The starting design is an antibody Fv that sits against a largely helical surface of its target, a DUF721 domain-containing protein from the Cyanobacteriota/Melainabacteria group.

Target sequence: MAEKLGNILDGLNYGIGQTIKVCEQLNLWAGINDDRVKKNTEAVSIRKKVLIVLTSSSAWAQELTFLKVELIKKFNALARCEAIVDIKFSPKLVGDRHA

Starting design: VH: EVQLVQSGAEVKKPGASVKVSCKASGYTFDDYGIHWVRQAPGQGLEWIGYIFPALGMATYARKFQGRVTMTADTSTSTVYMELSSLRSEDTAVYYCARFRDGRGLPFRYWGQGTLVTVSS VL: DVQVTQSPSSLSASVGDRVTITCRSSQSLRDSDGINYLSWYLHKPGKAPQLLIYEASNLASGVPDRFSGSGSGTDFTLTISSLQPEDFATYYCQQTGHSSLTFGQGTKVEIK

This is the structural model for those sequences.
């Protein structure tokens, strides 16, 4: 009985801790870029160490994808660990723009 | 219409540096990077590197690292490529290029080319 | 770096001939969405390179339909169905599927 309650409490702390960690890591994206990049991009999630970044246009998605390796290095330098292994850039409206 | 207009031909001695400009028009300059490609006489096309003006970030082919610097001036919509410690093997036509919109990343837009001649 | 190798290095042909040029990549150029990051260019002395084909098989705007591209992954082909006098040039494939861009060594198409 006490052992099961302890497991439930650990599960609650785990979920809250993960949410706070992800939010802190998403904020690192704003720290590696100047104002022009900040206005045209939004980091929205990290899943399995893949950072998901929305862009204001397909042009921005295209160009940032080419720079992916350097952007991963900058991100992980601010994180002081290997927080991500990849970045996926997606235009905010690309999937619906031509439907 | 997208246009890339390069500076004129250059004649340089070995050991000098050259700075070639590429002035862009017809699109939002900060939204697209500029690549540099060269062709030496009797040789194929060779990629030199890339600069994205919005980030001020440049990436260079391994062969050119340490000798090439790319910069961008947003106020004039111009990219510069500077190649230092010139050798006779650097004699080539140098092109700036930009990707097509969309996927596949092909070079749709090219400057007219700049002949750089390195001779003693 | 990803290597792309063209074959042949040169060829001689007559107007009206069917011409085929191949490009082989050391790594797959196909992404998870099925897009092949392989382009073909035509280059004549004194002129900038001209884009012919992008995404392996898509004809660029303004390019005659005698040009076609095929292939996926690592093996790609450019075909000119009926060679015209303006088609005598050097042809290059290019990969853009990886962080360092590379061109094939070129295929010179000469008049026979």
């Amino acid at each position: 009985m006490a052992e099961k309650l302890g497991n439930i409490l650990d599960g609650l702390n785990y979920g809250i801790g993960q949410t706070i960690k992800v939010c802190e890591q998403l904020n690192l994206w704003a720290g590696i870029n100047d104002d022009r990049v900040k206005k045209n991009t939004e980091a929205v999630s990290i899943r399995k160490k893949v950072l998901i970044v929305l862009t204001s246009s397909s042009a921005w998605a295209q160009e940032l994808t080419f720079l992916k390796v350097e952007l991963i290095k900058k991100f992980n330098a601010l994180a002081r660990c290997e927080a991500i292994v990849d970045i996926k850039f997606s235009p905010k409206l690309v999937g619906d723009r031509h439907a | 219409e997208v246009q890339l207009v390069q500076s004129g031909a250059e004649v340089k001695k070995p050991g000098a540096s050259v700075k070639v400009s590429c002035k862009a028009s017809g699109y939002t300059f900060d939204d697209y990077g500029i690549h540099w490609v060269r062709q030496a006489p009797g040789q194929g096309l060779e990629w030199i590197g890339y600069i994205f003006p919005a980030l001020g970030m440049a990436t260079y082919a391994r062969k050119f690292q340490g000798r090439v610097t790319m910069t961008a001036d947003t106020s004039t919509s111009t990219v510069y490529m500077e190649l230092s410690s010139l050798r006779s093997e650097d004699t080539a036509v140098y092109y700036c290029a930009r990707f097509r919109d969309g996927r596949g990343l092909p070079f749709r837009y090219w400057g007219q080319g700049t002949l750089v001649t390195v001779s003693s | 770096d990803v290597q792309v190798t063209q074959s042949p290095s040169s060829l001689s042909a007559s107007v009206g001939d069917r011409v085929t040029i191949t490009c082989r990549s050391s790594q797959s150029l196909r992404d998870s969405d099925g897009i092949n990051y392989l382009s073909w260019y035509l280059h004549k002395p004194g002129k900038a390179p001209q884009l012919l084909i992008y995404e392996a098989s898509n004809l660029a705007s303004g390019v005659p339909d005698r040009f076609s591209g095929s292939g996926s992954g690592t093996d790609f082909t450019l075909t000119i169905s009926s060679l015209q006098p303006e088609d005598f040039a050097t042809y290059y494939c290019q990969q853009t599927g990886h962080s360092s861009l590379t061109f094939g060594q070129g295929t010179k198409v000469e008049i026979k």

All structures and binding outcomes here are computer predictions, not measurements. HC and LC mark the binder's heavy- and light-chain residues, numbered sequentially along each chain.

The heavy chain dominates the starting interface. HC Phe52 lies against target Trp60, Glu63, Leu64 and Leu67, HC Tyr50 hydrogen-bonds to target Glu63, and HC Asp30 forms a salt bridge with target Arg36. Side chains from both chains surround target Phe66. Each variant is made from and compared with the template, the best design so far.

Problem: What does LC Ser99Thr, in CDR-L3, do to binding?

Solution: Predicted binding is about the same, so the template stays. Both side chains only graze target Phe66, and the added methyl group finds no new partner.

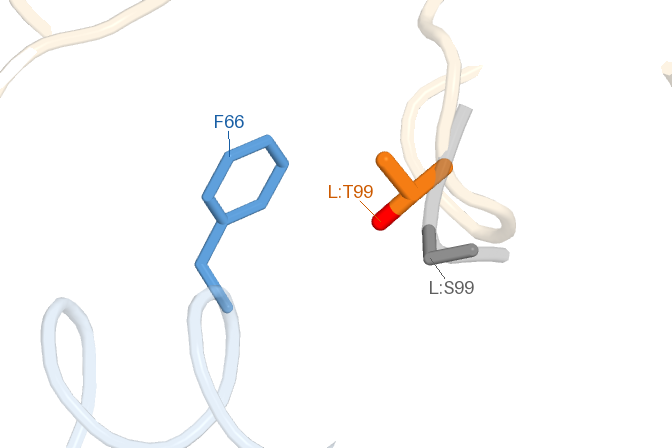
LC Ser99Thr is shown by target Phe66, with the old side chain gray, the new one orange and the target blue. Only one of the repeated predictions is pictured each time, with dashes for its possible hydrogen bonds; a bond that most other predictions lack is treated as absent in the text.

Problem: How does HC Tyr32Val/Gly102Leu, in CDR-H1 and CDR-H3, fare?

Solution: The pair is computed to be neutral and is not kept. HC Val32 gives up the tyrosine's packing against target Ala59. HC Leu102 settles against target Gln62, but HC Leu105 loses its own contact there, so gains and losses may cancel.

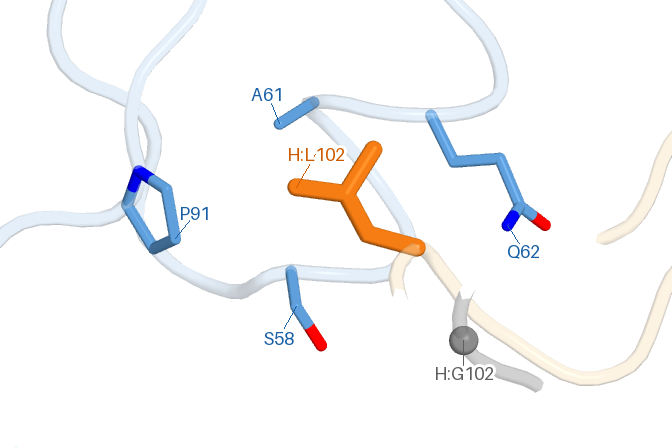
HC Gly102Leu is shown with target Ser58, Ala61, Gln62 and Pro91.

Problem: What follows from HC Ala58Leu/Pro106Gly, in CDR-H2 and CDR-H3?

Solution: This variant is predicted to improve binding and becomes the template. Neither position has a lasting target contact, before or after. However, the backbones of HC Gly104 and HC Leu105 gain hydrogen bonds to target Gln62, and HC Tyr32 meets target Glu63. Exchanging rigid proline for flexible glycine may let CDR-H3 settle, though neither mutation can be credited alone.

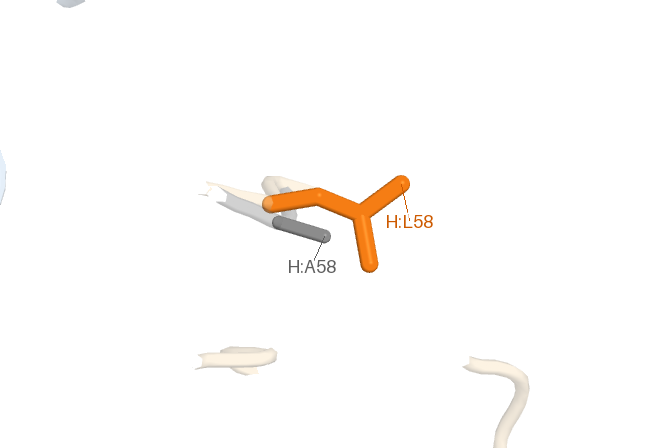
HC Ala58Leu is shown, with no target residue close enough to draw.

Problem: Does LC Ile35Thr, in CDR-L1, make a difference?

Solution: Computed binding hardly changes, and the template stands. Neither residue steadily engages the target. Elsewhere, LC Ser99 gains packing against target Val69 while some heavy-chain packing lapses.

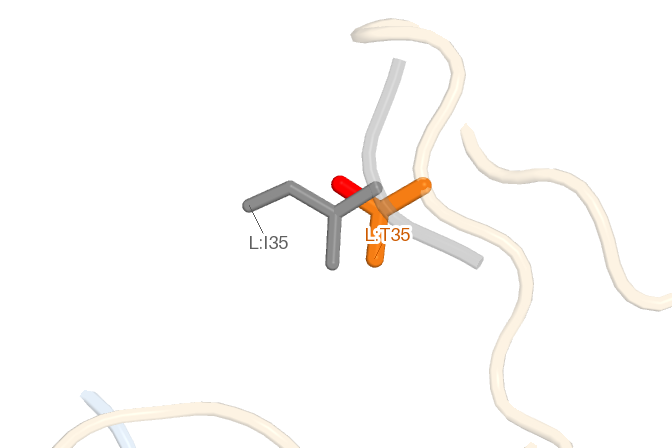
LC Ile35Thr is shown, with no target residue in drawing range.

Problem: HC Phe99Tyr adds a hydroxyl in CDR-H3. What is the effect?

Solution: It is predicted to impair binding severely and is dropped. The phenylalanine nestles against target Gln62, Glu63 and Phe66, where there may be no room for more. The variant cannot be placed reliably on the target, so its contacts are unknown and this explanation is tentative.

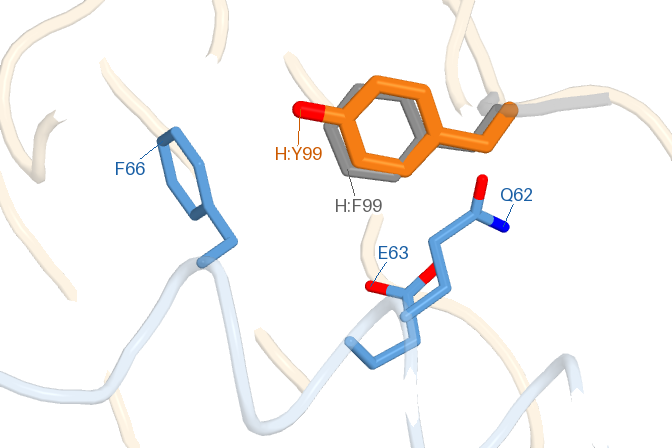
HC Phe99Tyr is laid onto the template's pose, beside target Gln62, Glu63 and Phe66.

Problem: How does LC Tyr37Asn, in CDR-L1, compare with the template?

Solution: The mutation is computed to be unfavorable, so tyrosine stays. Its ring brushes target Thr65, whereas the shorter asparagine holds no contact. HC Trp47 also leaves target Phe66, and HC Leu105 loses its hydrogen bond to target Gln62, suggesting that the ring supports neighboring parts of the interface.

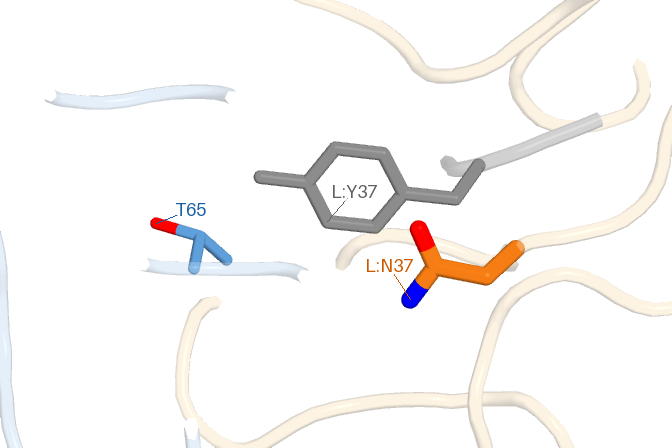
LC Tyr37Asn is shown with target Thr65.

Problem: What happens with HC Thr59Leu, in CDR-H2?

Solution: Binding is predicted to hold level, and the mutation is not kept. Leucine rests against target Phe66, Leu67 and Glu70, which threonine only skims. HC Trp47 and HC Phe99 both lose packing, perhaps offsetting the gain.

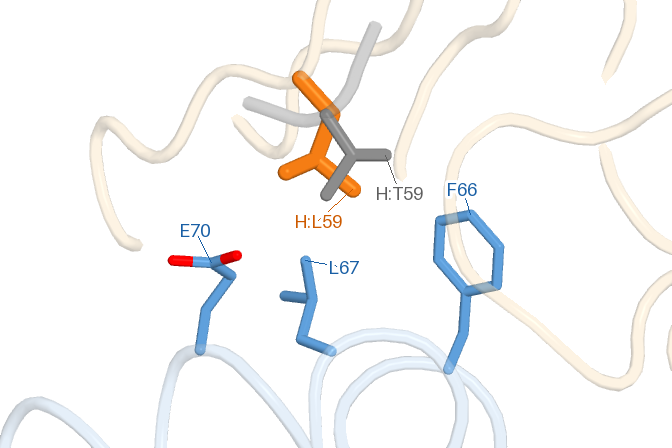
HC Thr59Leu is shown with target Phe66, Leu67 and Glu70.

Problem: HC Ala54Tyr puts a ring into CDR-H2. How does it fare?

Solution: It is computed to be favorable and joins the template. Tyrosine keeps alanine's backbone hydrogen bond to target Arg36 and its packing against target Arg36 and Trp60, plausibly covering these flat groups more fully. HC Leu55 now also reaches target Trp60, although HC Asp30 loses its salt bridge.

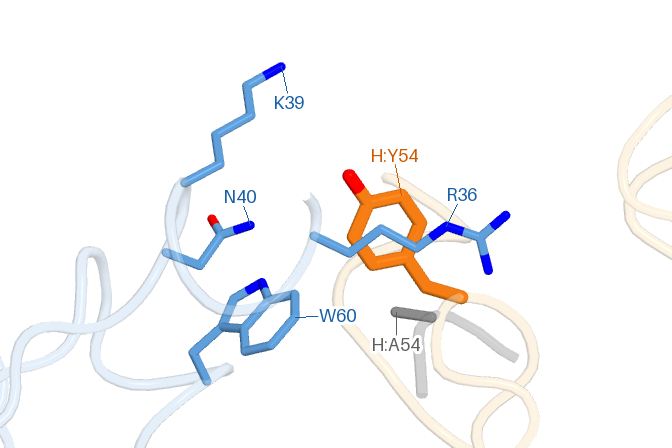
HC Ala54Tyr is shown with target Arg36, Lys39, Asn40 and Trp60.

Problem: What does HC Tyr54Trp do at the same position?

Solution: The computed effect is strongly unfavorable, and tyrosine remains. Tryptophan still lies against target Arg36 and Trp60, but the backbone hydrogen bond disappears and HC Leu55 leaves target Trp60. The double ring may displace the loop, a cost that the returning HC Asp30 salt bridge apparently cannot cover.

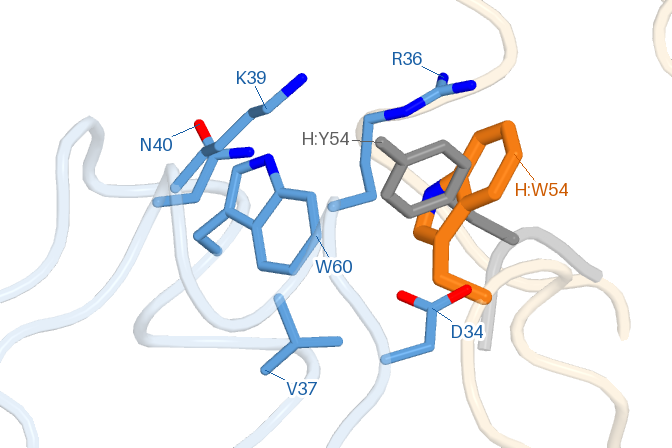
HC Tyr54Trp is shown among target residues including Arg36, Val37 and Trp60.

Problem: What is the outcome of LC Ser99Ile/Leu101Asp, in CDR-L3?

Solution: Together they are predicted to impair binding greatly, and neither is kept. In this template, LC Ser99 hydrogen-bonds to the backbone of target Phe66 and Glu70. Isoleucine, lacking a hydroxyl, instead leans on target Val69 and Glu70. LC Leu101 has no steady contact here, and aspartate puts a charge against target Phe66. Either change could be costly.

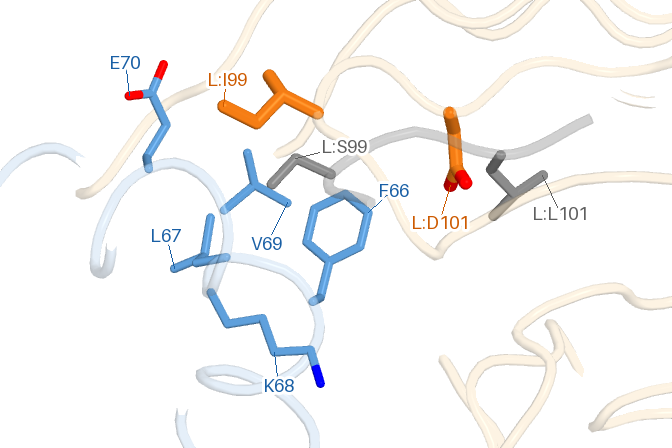
LC Ser99Ile/Leu101Asp is shown with target Phe66 through Glu70.

Problem: How does LC Leu101Val, in CDR-L3, affect the design?

Solution: Valine is predicted to improve binding and is carried forward. It packs against target Phe66, which leucine no longer steadily reaches, and HC Leu105 joins it there. LC Ser99 also gains a hydrogen bond to the backbone of target Lys68, though some other light-chain contacts lapse. A compact nonpolar group seems to fit better beside the ring.

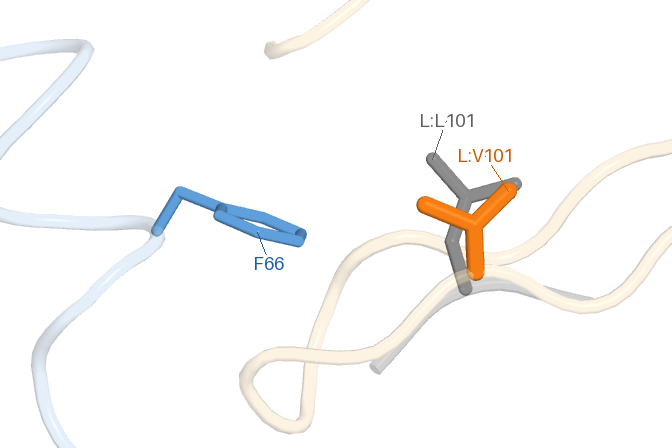
LC Leu101Val is shown with target Phe66.

Problem: What does HC Phe99Tyr do in CDR-H3 of this template?

Solution: Again it is computed to be highly unfavorable and is set aside. Tyrosine retains the contacts with target Gln62, Glu63 and Phe66, but HC Asp31 loses its hold on target Trp60, and HC Tyr32 leaves target Glu63. Accommodating the hydroxyl may disturb CDR-H1.

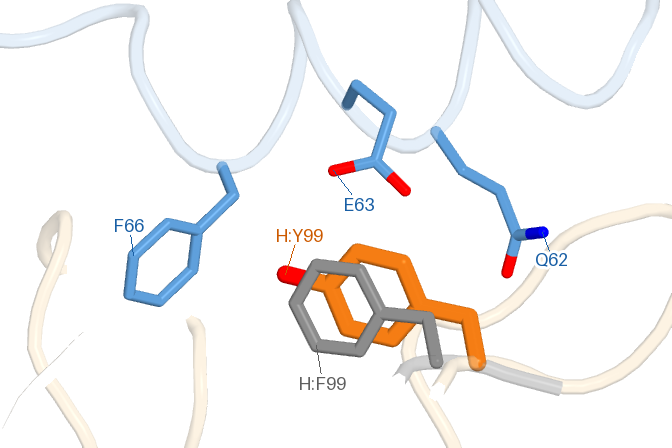
HC Phe99Tyr is shown with target Gln62, Glu63 and Phe66.

Problem: HC Tyr50Arg brings a positive charge to CDR-H2. What results?

Solution: Arginine is predicted to impair binding, so the template stands. It replaces the hydrogen bond to target Glu63 with a salt bridge and still touches target Phe66 and Leu67, but CDR-H1 contacts with target Trp60 and Glu63 are lost. A neutral ring probably suits this partly hydrophobic spot better.

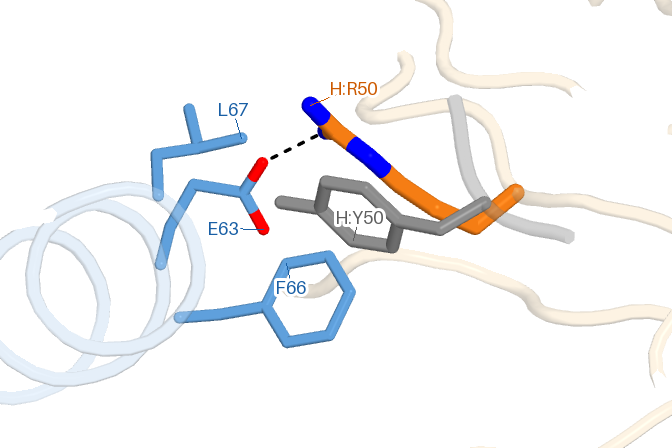
HC Tyr50Arg is shown with target Glu63, Phe66 and Leu67.

Problem: How does HC Phe99Trp/LC Ser100Gln, in CDR-H3 and CDR-L3, compare?

Solution: This pair is computed to be very unfavorable and is discarded. HC Trp99 keeps target Phe66 but loses target Gln62 and Glu63, while LC Gln100 lacks serine's faint touch on target Phe66. The binder shifts, with HC Asp31 trading target Trp60 for Arg36. Tryptophan's bulk is a plausible cause, but it is not tested alone.

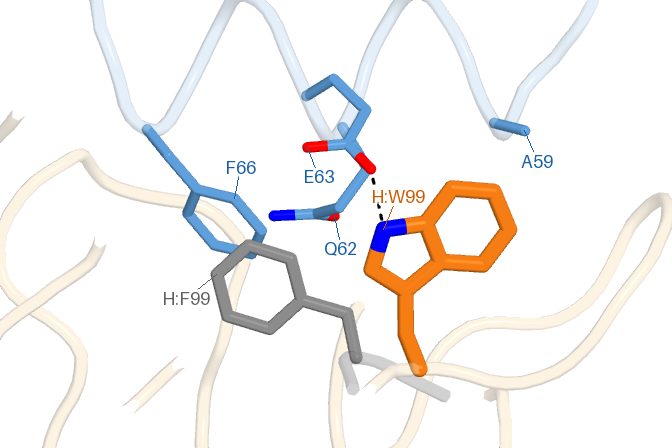
HC Phe99Trp is shown with target Ala59, Gln62, Glu63 and Phe66.

Problem: What comes of LC Val101Glu, in CDR-L3?

Solution: The prediction is impaired binding, and valine stays. Both residues lie against target Phe66, so the penalty probably comes from partly burying a carboxylate beside a nonpolar ring.

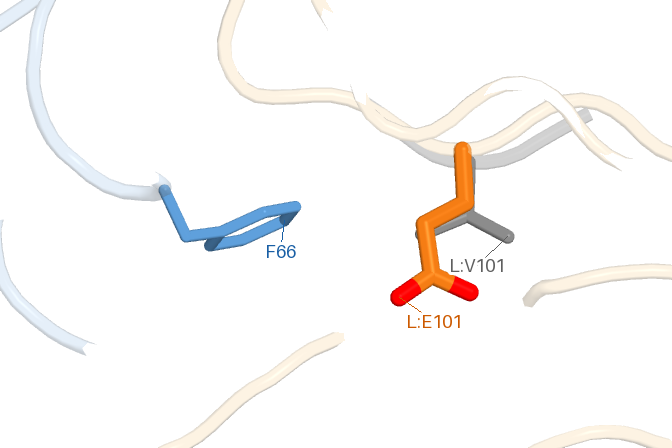
LC Val101Glu is shown with target Phe66.

Problem: What is the effect of HC Met57Glu/Gly104His, in CDR-H2 and CDR-H3?

Solution: The variant is computed to be unfavorable and is not adopted. HC Met57 spans target Leu67, Glu70 and Leu71, whereas glutamate keeps only the first and may be repelled by the second. HC His104 loses glycine's light contact with target Gln62. The two effects cannot be separated.

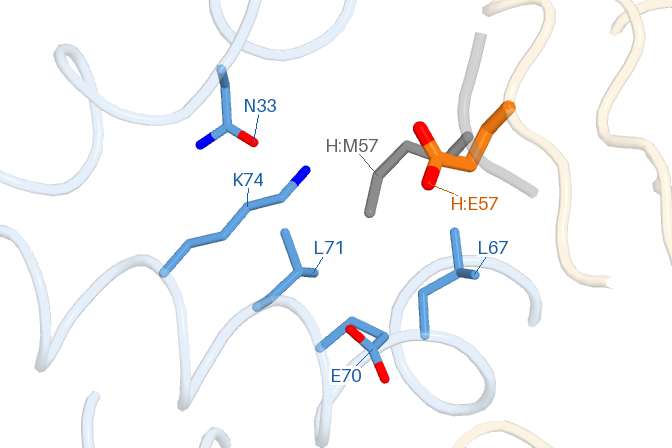
HC Met57Glu is shown with target Asn33, Leu67, Glu70, Leu71 and Lys74.

Problem: Does HC Asp30Val, in CDR-H1, alter binding?

Solution: It is predicted to impair binding, so aspartate remains. The aspartate now only grazes target Trp60, and valine makes no lasting contact, which explains little. The cost may be indirect, since HC Tyr54 leaves target Trp60 and HC Trp47 leaves target Phe66.

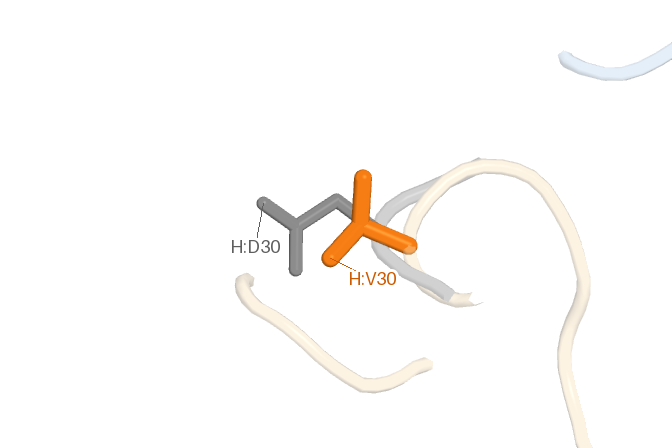
HC Asp30Val is shown, with no target residue near enough to draw.

The best design overall carries HC Ala54Tyr/Ala58Leu/Pro106Gly and LC Leu101Val. It is predicted to bind far better than the start, and its interface is modelled with confidence.

Final design: VH: EVQLVQSGAEVKKPGASVKVSCKASGYTFDDYGIHWVRQAPGQGLEWIGYIFPYLGMLTYARKFQGRVTMTADTSTSTVYMELSSLRSEDTAVYYCARFRDGRGLGFRYWGQGTLVTVSS VL: DVQVTQSPSSLSASVGDRVTITCRSSQSLRDSDGINYLSWYLHKPGKAPQLLIYEASNLASGVPDRFSGSGSGTDFTLTISSLQPEDFATYYCQQTGHSSVTFGQGTKVEIK

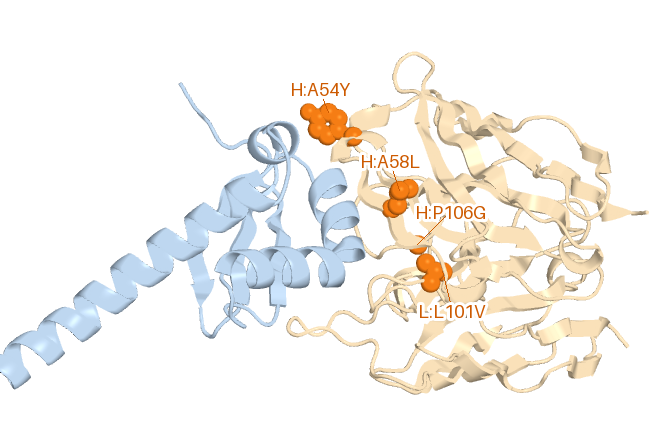
The final complex shows the target in pale blue and the binder in pale orange, with side chains that differ from the start as orange spheres.

The predictions favor a binder that encloses target Phe66 in close-fitting, mostly nonpolar side chains: phenylalanine at HC 99, tyrosine at HC 50 and valine at LC 101, alongside HC His35, HC Trp47 and HC Leu105. Around target Trp60 and Arg36, they favor tyrosine at HC 54 with its backbone hydrogen bond intact, accompanied by HC Asp31 and HC Phe52. Paired mutations suggest, less firmly, keeping methionine at HC 57 against the target's leucines, serine at LC 99 for bonds to the target's backbone, and HC Leu58 with HC Gly106, which together bring more CDR-H3 hydrogen bonding to target Gln62.

They disfavor rings larger than phenylalanine at HC 99, tryptophan at HC 54, arginine at HC 50 and an acid at LC 101. They also favor retaining HC Asp30 and LC Tyr37, despite how little these touch the target.